Reading a nanobody interface with dihydroneopterin aldolase/epimerase

Our starting design is a 114-residue nanobody modelled against a dihydroneopterin aldolase/epimerase domain-containing protein from an unclassified Helicobacter. Every structure and binding outcome here comes from computation, not measurement.

Target, possibly a single domain of the protein: MQFTLIIQDLKLKIIIGILESERLIPQEILLEGKITYEYTHSNFVDYIKIKDCIKKLLENNQYQLLEEALLDIIEKLKDHFQSIQSIKLSLKKLKITPDCTVGVEINHSF

Starting nanobody: QVQLVETGGGLVQPGGSLRLSCTASGFTVSSYAMTWYRQAPGKQRELVAVIYRYIPFTNYTDSVRGRFTISRDNTKNMVYLQMNSLKPEDTAVYYCNVRFGDSWGQGTQVTVSS

Computed backbone of the complex, before any changes:
Amino acid sequence: MQFTLIIQDLKLKIIIGILESERLIPQEILLEGKITYEYTHSNFVDYIKIKDCIKKLLENNQYQLLEEALLDIIEKLKDHFQSIQSIKLSLKKLKITPDCTVGVEINHSF
Amino acid sequence: QVQLVETGGGLVQPGGSLRLSCTASGFTVSSYAMTWYRQAPGKQRELVAVIYRYIPFTNYTDSVRGRFTISRDNTKNMVYLQMNSLKPEDTAVYYCNVRFGDSWGQGTQVTVSS
């Protein structure tokens, strides 16, 4: 049976970006998405472990590009949870400009 | 026993090319995201290039994008780094590894100087 895990309003303060200030000062980011997976009696996706995996990657790697972060995240999630069939994930910088929010989204099927 | 052996380093003039090879034993390179890292004297080891397992994509740090190409040969269980248009700033010991792995080889020295 196929299910979709929904991630909304995951906010973190992390080092990310190429600007000099971004390399020194943590900024607020927003991660949201949907992860489609096959649910079975013996094989389910633990949403706390997914959240922790995402947080560890973002907090520990000080990514320069949002694309770099998203690529590592979807690779690592698939590696940990083979039942994942697709991932749609967005990562936004909430305060990088005064007049808009800027972000990147990946949508990938395995 | 997981082992990684890097070869192909050497002394080269600016603008030159080198191809690094990584021979893996104890695991199959196609079963992992594979990376090249480099470490210059007195600096932290930095990521250079990634080839993913589950995504048909390769990625590079900005300073080498367009100049370096990561690839792998699954039949030989090897990973490569083709380095073109080499600059003195590329001088470092280069290491291959599984992405997020903690088992390191000896690396191979690349020196770019005139």

Residues are numbered sequentially along each chain, not by an antibody scheme. The nanobody sits against an acidic helical face of the target. Its CDR2 loop covers target Leu71 through Asp79, and Ala33 in CDR1 touches target Glu75. From CDR3, Arg99 forms a salt bridge with target Asp72, and Phe100 rests against target Leu57. All mutations are in the binder.

1. Binder Tyr54, in CDR2, lies against target Glu75, Lys78, Asp79 and Phe110. It hydrogen-bonds to Asp79 and Gln82, and a backbone hydrogen bond links it to Glu75. Can we order p.Tyr54His without worrying about losing binding? Prediction: No, binding likely drops sharply. The design has no reliable placement on the target. Histidine's smaller ring and lack of a hydroxyl may leave it unable to span the same site.

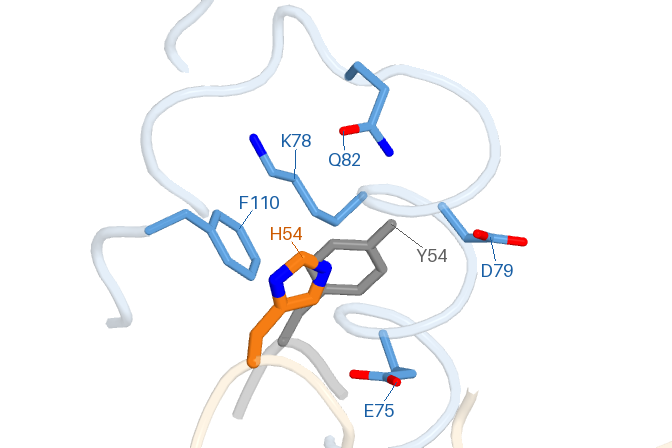
The p.Tyr54His variant is laid onto the earlier pose by target Glu75, Asp79 and Gln82, with the old side chain gray, the new one orange and target residues blue. Throughout, dashed lines are the polar contacts of just the one model drawn; a bond that most other predictions lack is treated as absent in the text.

2. Next door, binder Arg53 makes a backbone hydrogen bond with target Glu75. What is p.Arg53Ser likely to do to binding? Prediction: Likely diminish it. Ser53 keeps that bond, so the contacts alone do not explain the loss. A plausible cause is the removal of a positive charge near the target's acidic Glu75 and Asp79.

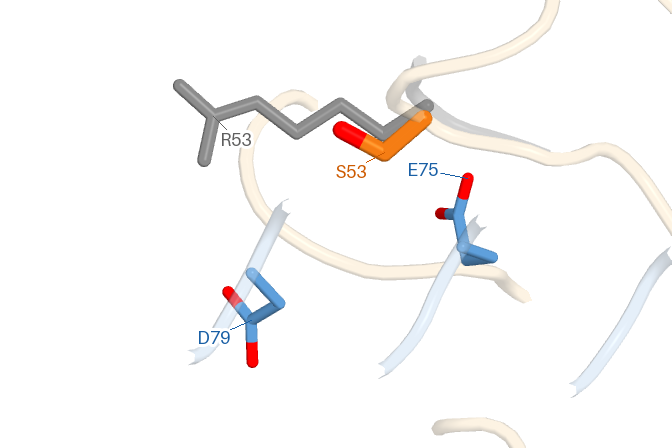
Here p.Arg53Ser appears with target Glu75 and Asp79.

3. Binder Ile55, also in CDR2, nestles against target Leu71, Ile74 and Glu75. Does p.Ile55Gly strengthen the hold on the target? Prediction: No, binding is expected to weaken. The nanobody adopts a different pose, with backbone hydrogen bonds between Gly55 and target Asn61 and Lys76. Glycine removes a hydrophobic side chain and loosens the loop, either of which could unseat the original arrangement.

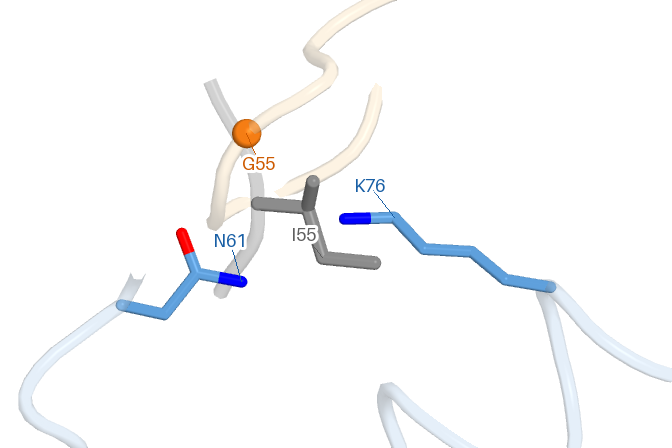
For p.Ile55Gly, the old binder is laid onto the new pose beside target Asn61 and Lys76.

4. The ring of binder Phe57, further along CDR2, leans on target Leu71. Should p.Phe57Leu be considered a downgrade from the best design so far? Prediction: Yes, a downgrade. The new leucine only grazes Leu71. It is still hydrophobic, but apparently lacks the reach and broad face of the ring.

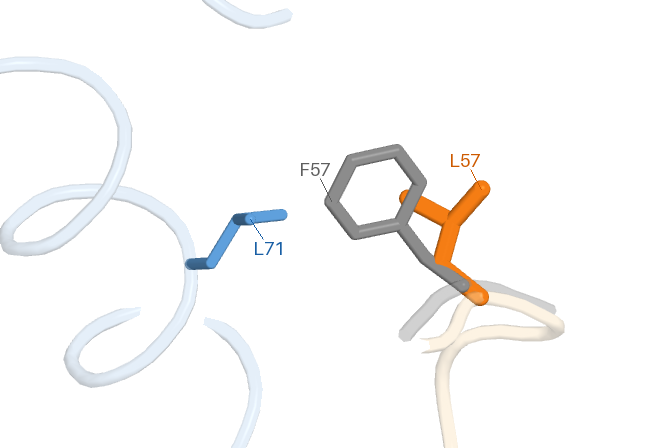
This close-up shows p.Phe57Leu with target Leu71.

5. Return to binder Arg53 and its backbone bond with target Glu75. Does p.Arg53Asn reduce how well the binder holds on? Prediction: Yes, the modelled hold is reduced. Asn53 preserves the bond, just as serine does. Asparagine is polar but short and neutral, which again suggests that arginine's charge or length matters.

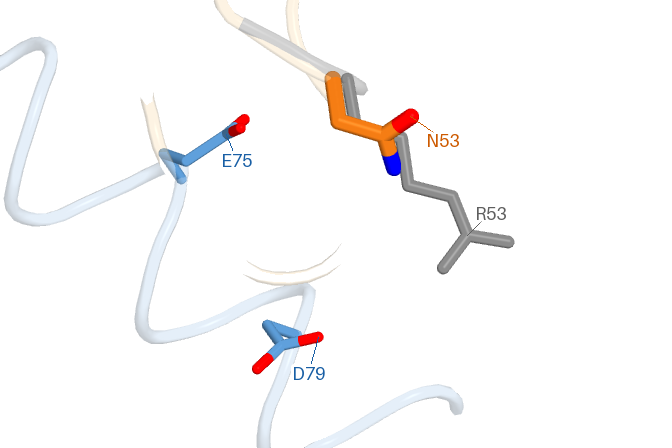
The p.Arg53Asn mutation is drawn with target Glu75 and Asp79.

6. Binder Ala33 sets its methyl group against target Glu75. Can we order p.Ala33His and expect to keep binding? Prediction: No, binding likely falls steeply. No convincing complex emerges. Where a methyl group already reaches the target, an imidazole ring probably has too little room.

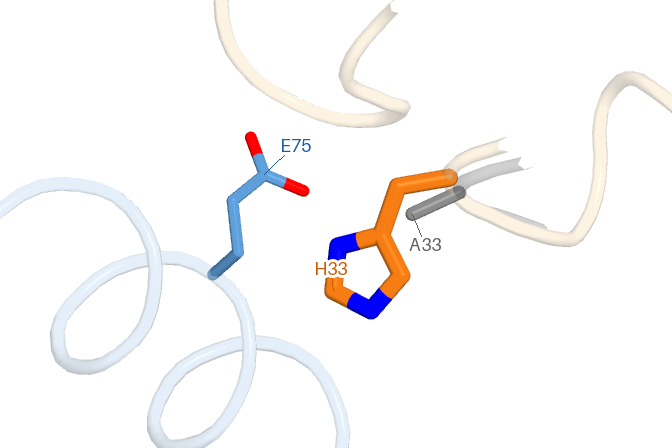
Here p.Ala33His is shown beside target Glu75.

7. Recall that binder Tyr54 stretches from target Glu75 to Phe110 and hydrogen-bonds to Asp79 and Gln82. What is p.Tyr54Leu likely to do to binding? Prediction: Likely diminish it greatly. The nanobody's position becomes uncertain. Leucine offers neither a flat ring nor a polar tip, so hydrophobic bulk alone seems insufficient here.

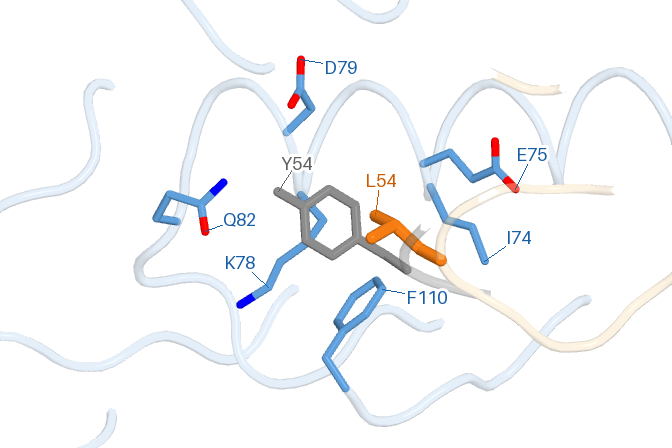
The view of p.Tyr54Leu includes target Ile74, Glu75, Lys78, Asp79, Gln82 and Phe110.

8. Binder Arg53 meets target Glu75 through a backbone bond, which in principle needs no particular side chain. Does p.Arg53Ala strengthen the hold? Prediction: No, computed binding gets much weaker. The design finds no dependable pose. Lost charge may contribute, and perhaps serine and asparagine fare less badly because they remain polar, though the contacts cannot settle that.

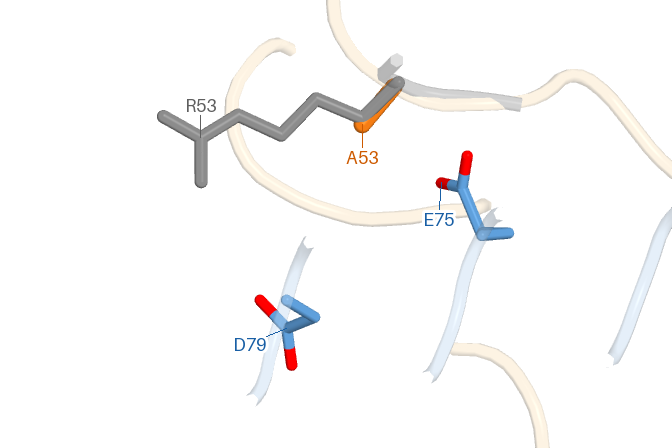
The p.Arg53Ala variant is laid onto the earlier pose near target Glu75 and Asp79.

9. Consider binder Tyr54 again, lying along target Lys78 and bonded to Asp79 and Gln82. Is p.Tyr54Ile a downgrade from the best design so far? Prediction: Yes, a large one. The model cannot place this nanobody with confidence. Isoleucine branches close to the backbone and has no side-chain hydrogen-bonding group, so it probably matches neither the shape nor the polarity of the site.

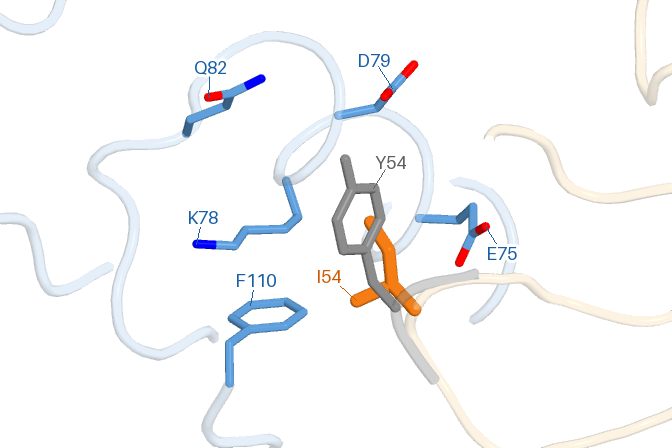
This view shows p.Tyr54Ile among target Glu75, Lys78, Asp79, Gln82 and Phe110.

10. The neighbors of binder Tyr54 include the target's acidic Glu75 and Asp79 and its basic Lys78. Does p.Tyr54Lys reduce the hold? Prediction: Yes, the expected hold is greatly reduced. No trustworthy binding arrangement results. Lysine could in principle pair with an acid, but its flexible chain seems a poor replacement for a ring, and Lys78 may repel it.

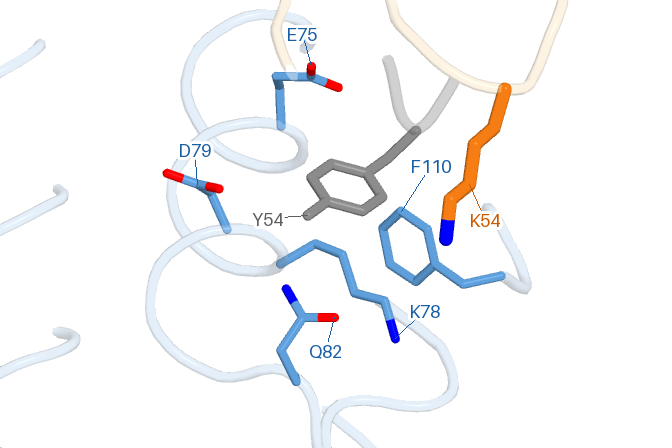
The p.Tyr54Lys variant is laid onto the earlier pose by target Glu75, Lys78, Asp79 and Phe110.

11. Binder Tyr52, in CDR2, presses against target Leu71 and Glu75 and hydrogen-bonds to Asp72. Can we order p.Tyr52Lys without risking binding? Prediction: No, binding likely drops a long way. The complex has no well-defined pose. The ring's cover over Leu71 is probably worth more than an added positive charge, even on this acidic face.

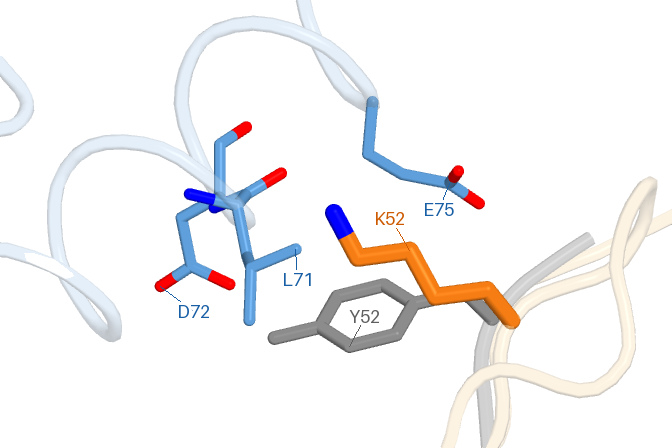
The p.Tyr52Lys variant is laid onto the earlier pose with target Leu71, Asp72 and Glu75.

12. In CDR3, binder Phe100 makes hydrophobic contact with target Leu57. What is p.Phe100Ile likely to do to binding? Prediction: Likely diminish it severely. Where the nanobody would sit is left unresolved. Isoleucine may be too short to fill the ring's space, although that contact alone hardly accounts for so large an effect.

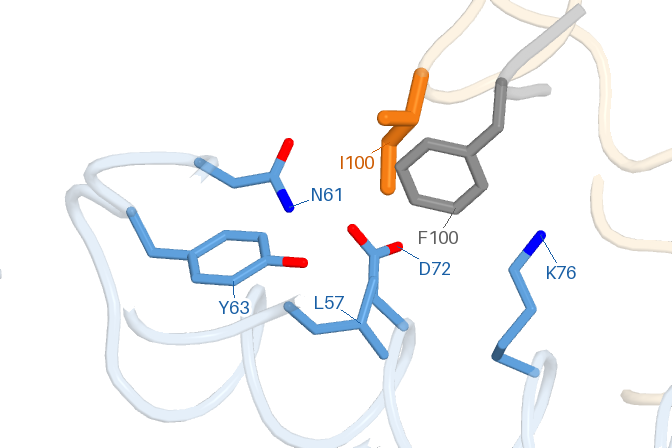
Here p.Phe100Ile appears with target Leu57, Asn61, Tyr63, Asp72 and Lys76.

13. Binder Asn59, at the end of CDR2, only brushes target Glu68 and Leu71. Does p.Asn59Leu strengthen the hold? Prediction: Yes, it strengthens computed binding. Leu59 settles against both residues, probably because its hydrocarbon suits Leu71 and the stem of Glu68 better than an amide does. Elsewhere, the binder's framework Leu47 now touches target Glu68, Arg99 gains a salt bridge to Glu68, and Phe100 reaches target Tyr63. We carry p.Asn59Leu forward as the best design so far.

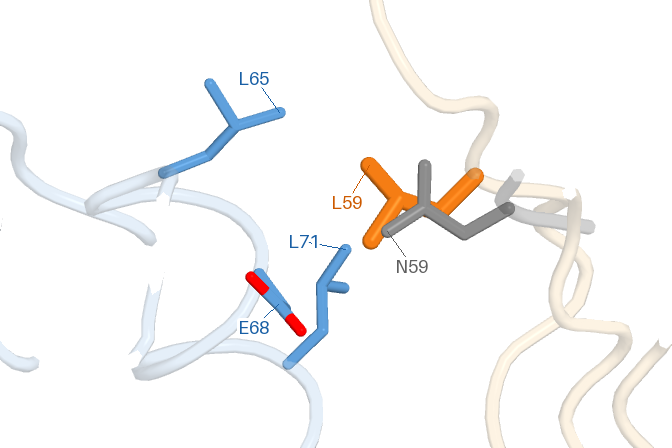
The p.Asn59Leu mutation is shown with target Leu65, Glu68 and Leu71.

14. In this Leu59 design, binder Arg53 has a salt bridge to target Asp79 as well as its backbone bond with Glu75. Is adding p.Arg53Tyr a downgrade? Prediction: Yes, a substantial downgrade. Tyr53 keeps the backbone bond and lies against Glu75, and binder Leu59 picks up target Glu67, but the salt bridge is gone. Bulk apparently cannot replace charge, a reading that also fits serine, asparagine and alanine.

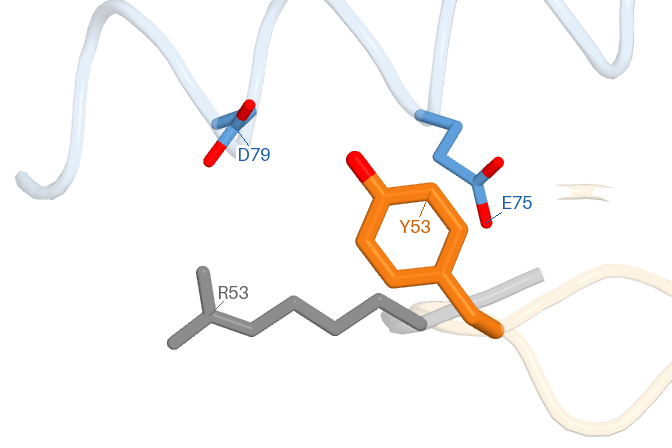
This close-up places p.Arg53Tyr with target Glu75 and Asp79.

15. With Leu59 in place, binder Phe57 still rests against target Leu71. Does p.Phe57Leu reduce the hold in this setting? Prediction: Yes, the modelled hold is reduced. The leucine again makes only glancing contact with Leu71, while binder Ile55 trades target Glu75 for His108. Extra packing at position 59 does not appear to make the ring dispensable.

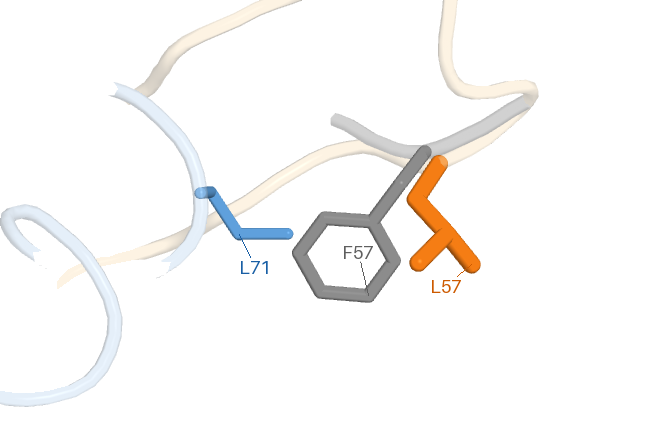
Here p.Phe57Leu is drawn in the Leu59 design beside target Leu71.

16. Binder Tyr54 keeps all its original partners in the Leu59 design, including target Asp79 and Gln82. Can we add p.Tyr54His without worrying about binding? Prediction: No, binding likely drops, though this time a pose survives. His54 retains the packing and the bonds with target Glu75 and Asp79, but loses the bond to Gln82, probably for lack of reach. Leu59 may steady the complex enough to accommodate an imperfect ring.

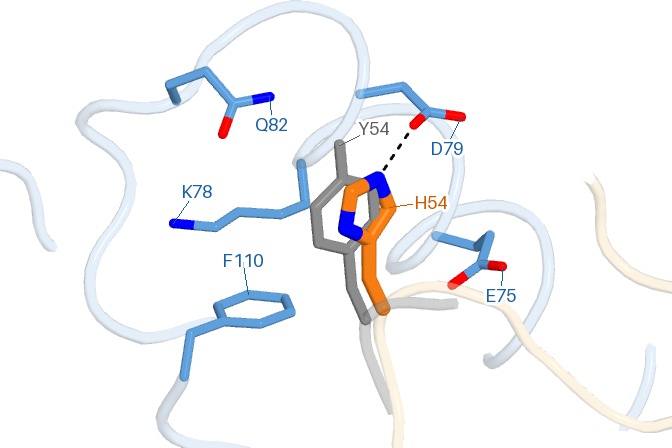
The view shows p.Tyr54His in the Leu59 design with target Glu75, Lys78, Asp79, Gln82 and Phe110.

17. Binder Leu59 itself sits against target Glu68 and Leu71. What is p.Leu59Tyr likely to do to binding? Prediction: Likely enhance it. Tyr59 keeps both contacts and extends to target Leu65, although binder Phe100 loses touch with target Tyr63. The larger ring presumably covers more of this partly hydrophobic patch. We keep p.Leu59Tyr.

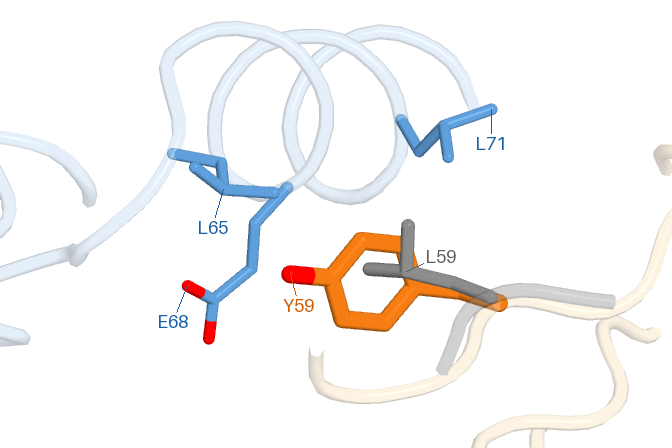
The p.Leu59Tyr mutation appears with target Leu65, Glu68 and Leu71.

The best design overall therefore differs from the start only by p.Asn59Tyr, reached by way of leucine. Its interface is modelled with confidence, and it is predicted to bind better than the starting nanobody.

Final nanobody: QVQLVETGGGLVQPGGSLRLSCTASGFTVSSYAMTWYRQAPGKQRELVAVIYRYIPFTYYTDSVRGRFTISRDNTKNMVYLQMNSLKPEDTAVYYCNVRFGDSWGQGTQVTVSS

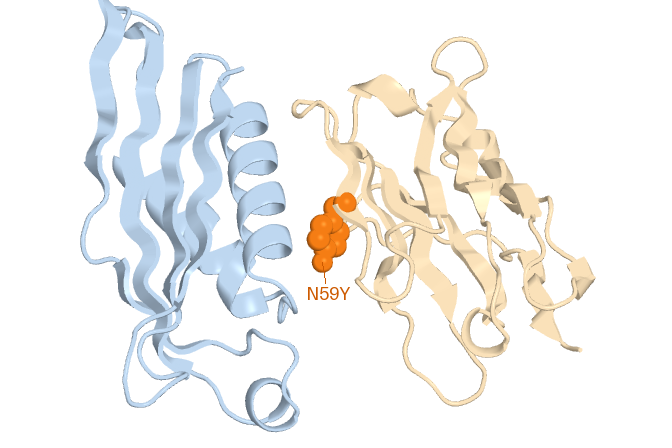
The whole final complex shows the target in pale blue and the binder in pale orange, with the changed side chain as orange spheres.

What does this target want from a binder? The predictions favor broad, mostly aromatic cover along its helical face. Binder Tyr52, Phe57 and Tyr59 gather around target Leu71, with Tyr59 extending to Leu65 and Glu68. Ile55 supplies hydrophobic contact with target Ile74, and Phe100 sets a ring against target Leu57, Asn61 and Asp72. At binder position 54 they favor tyrosine, which combines packing against target Lys78 and Phe110 with hydrogen bonds to Asp79 and Gln82.

They also favor well-placed positive charge: binder Arg53 for target Asp79 and, judging from contacts alone, Arg99 for target Glu68 and Asp72. Binder position 33, against target Glu75, seems best kept small. The changes to avoid, by these predictions, are neutralizing Arg53, crowding position 33, stripping the side chain from position 55, and trading the interface rings for smaller side chains or lysine.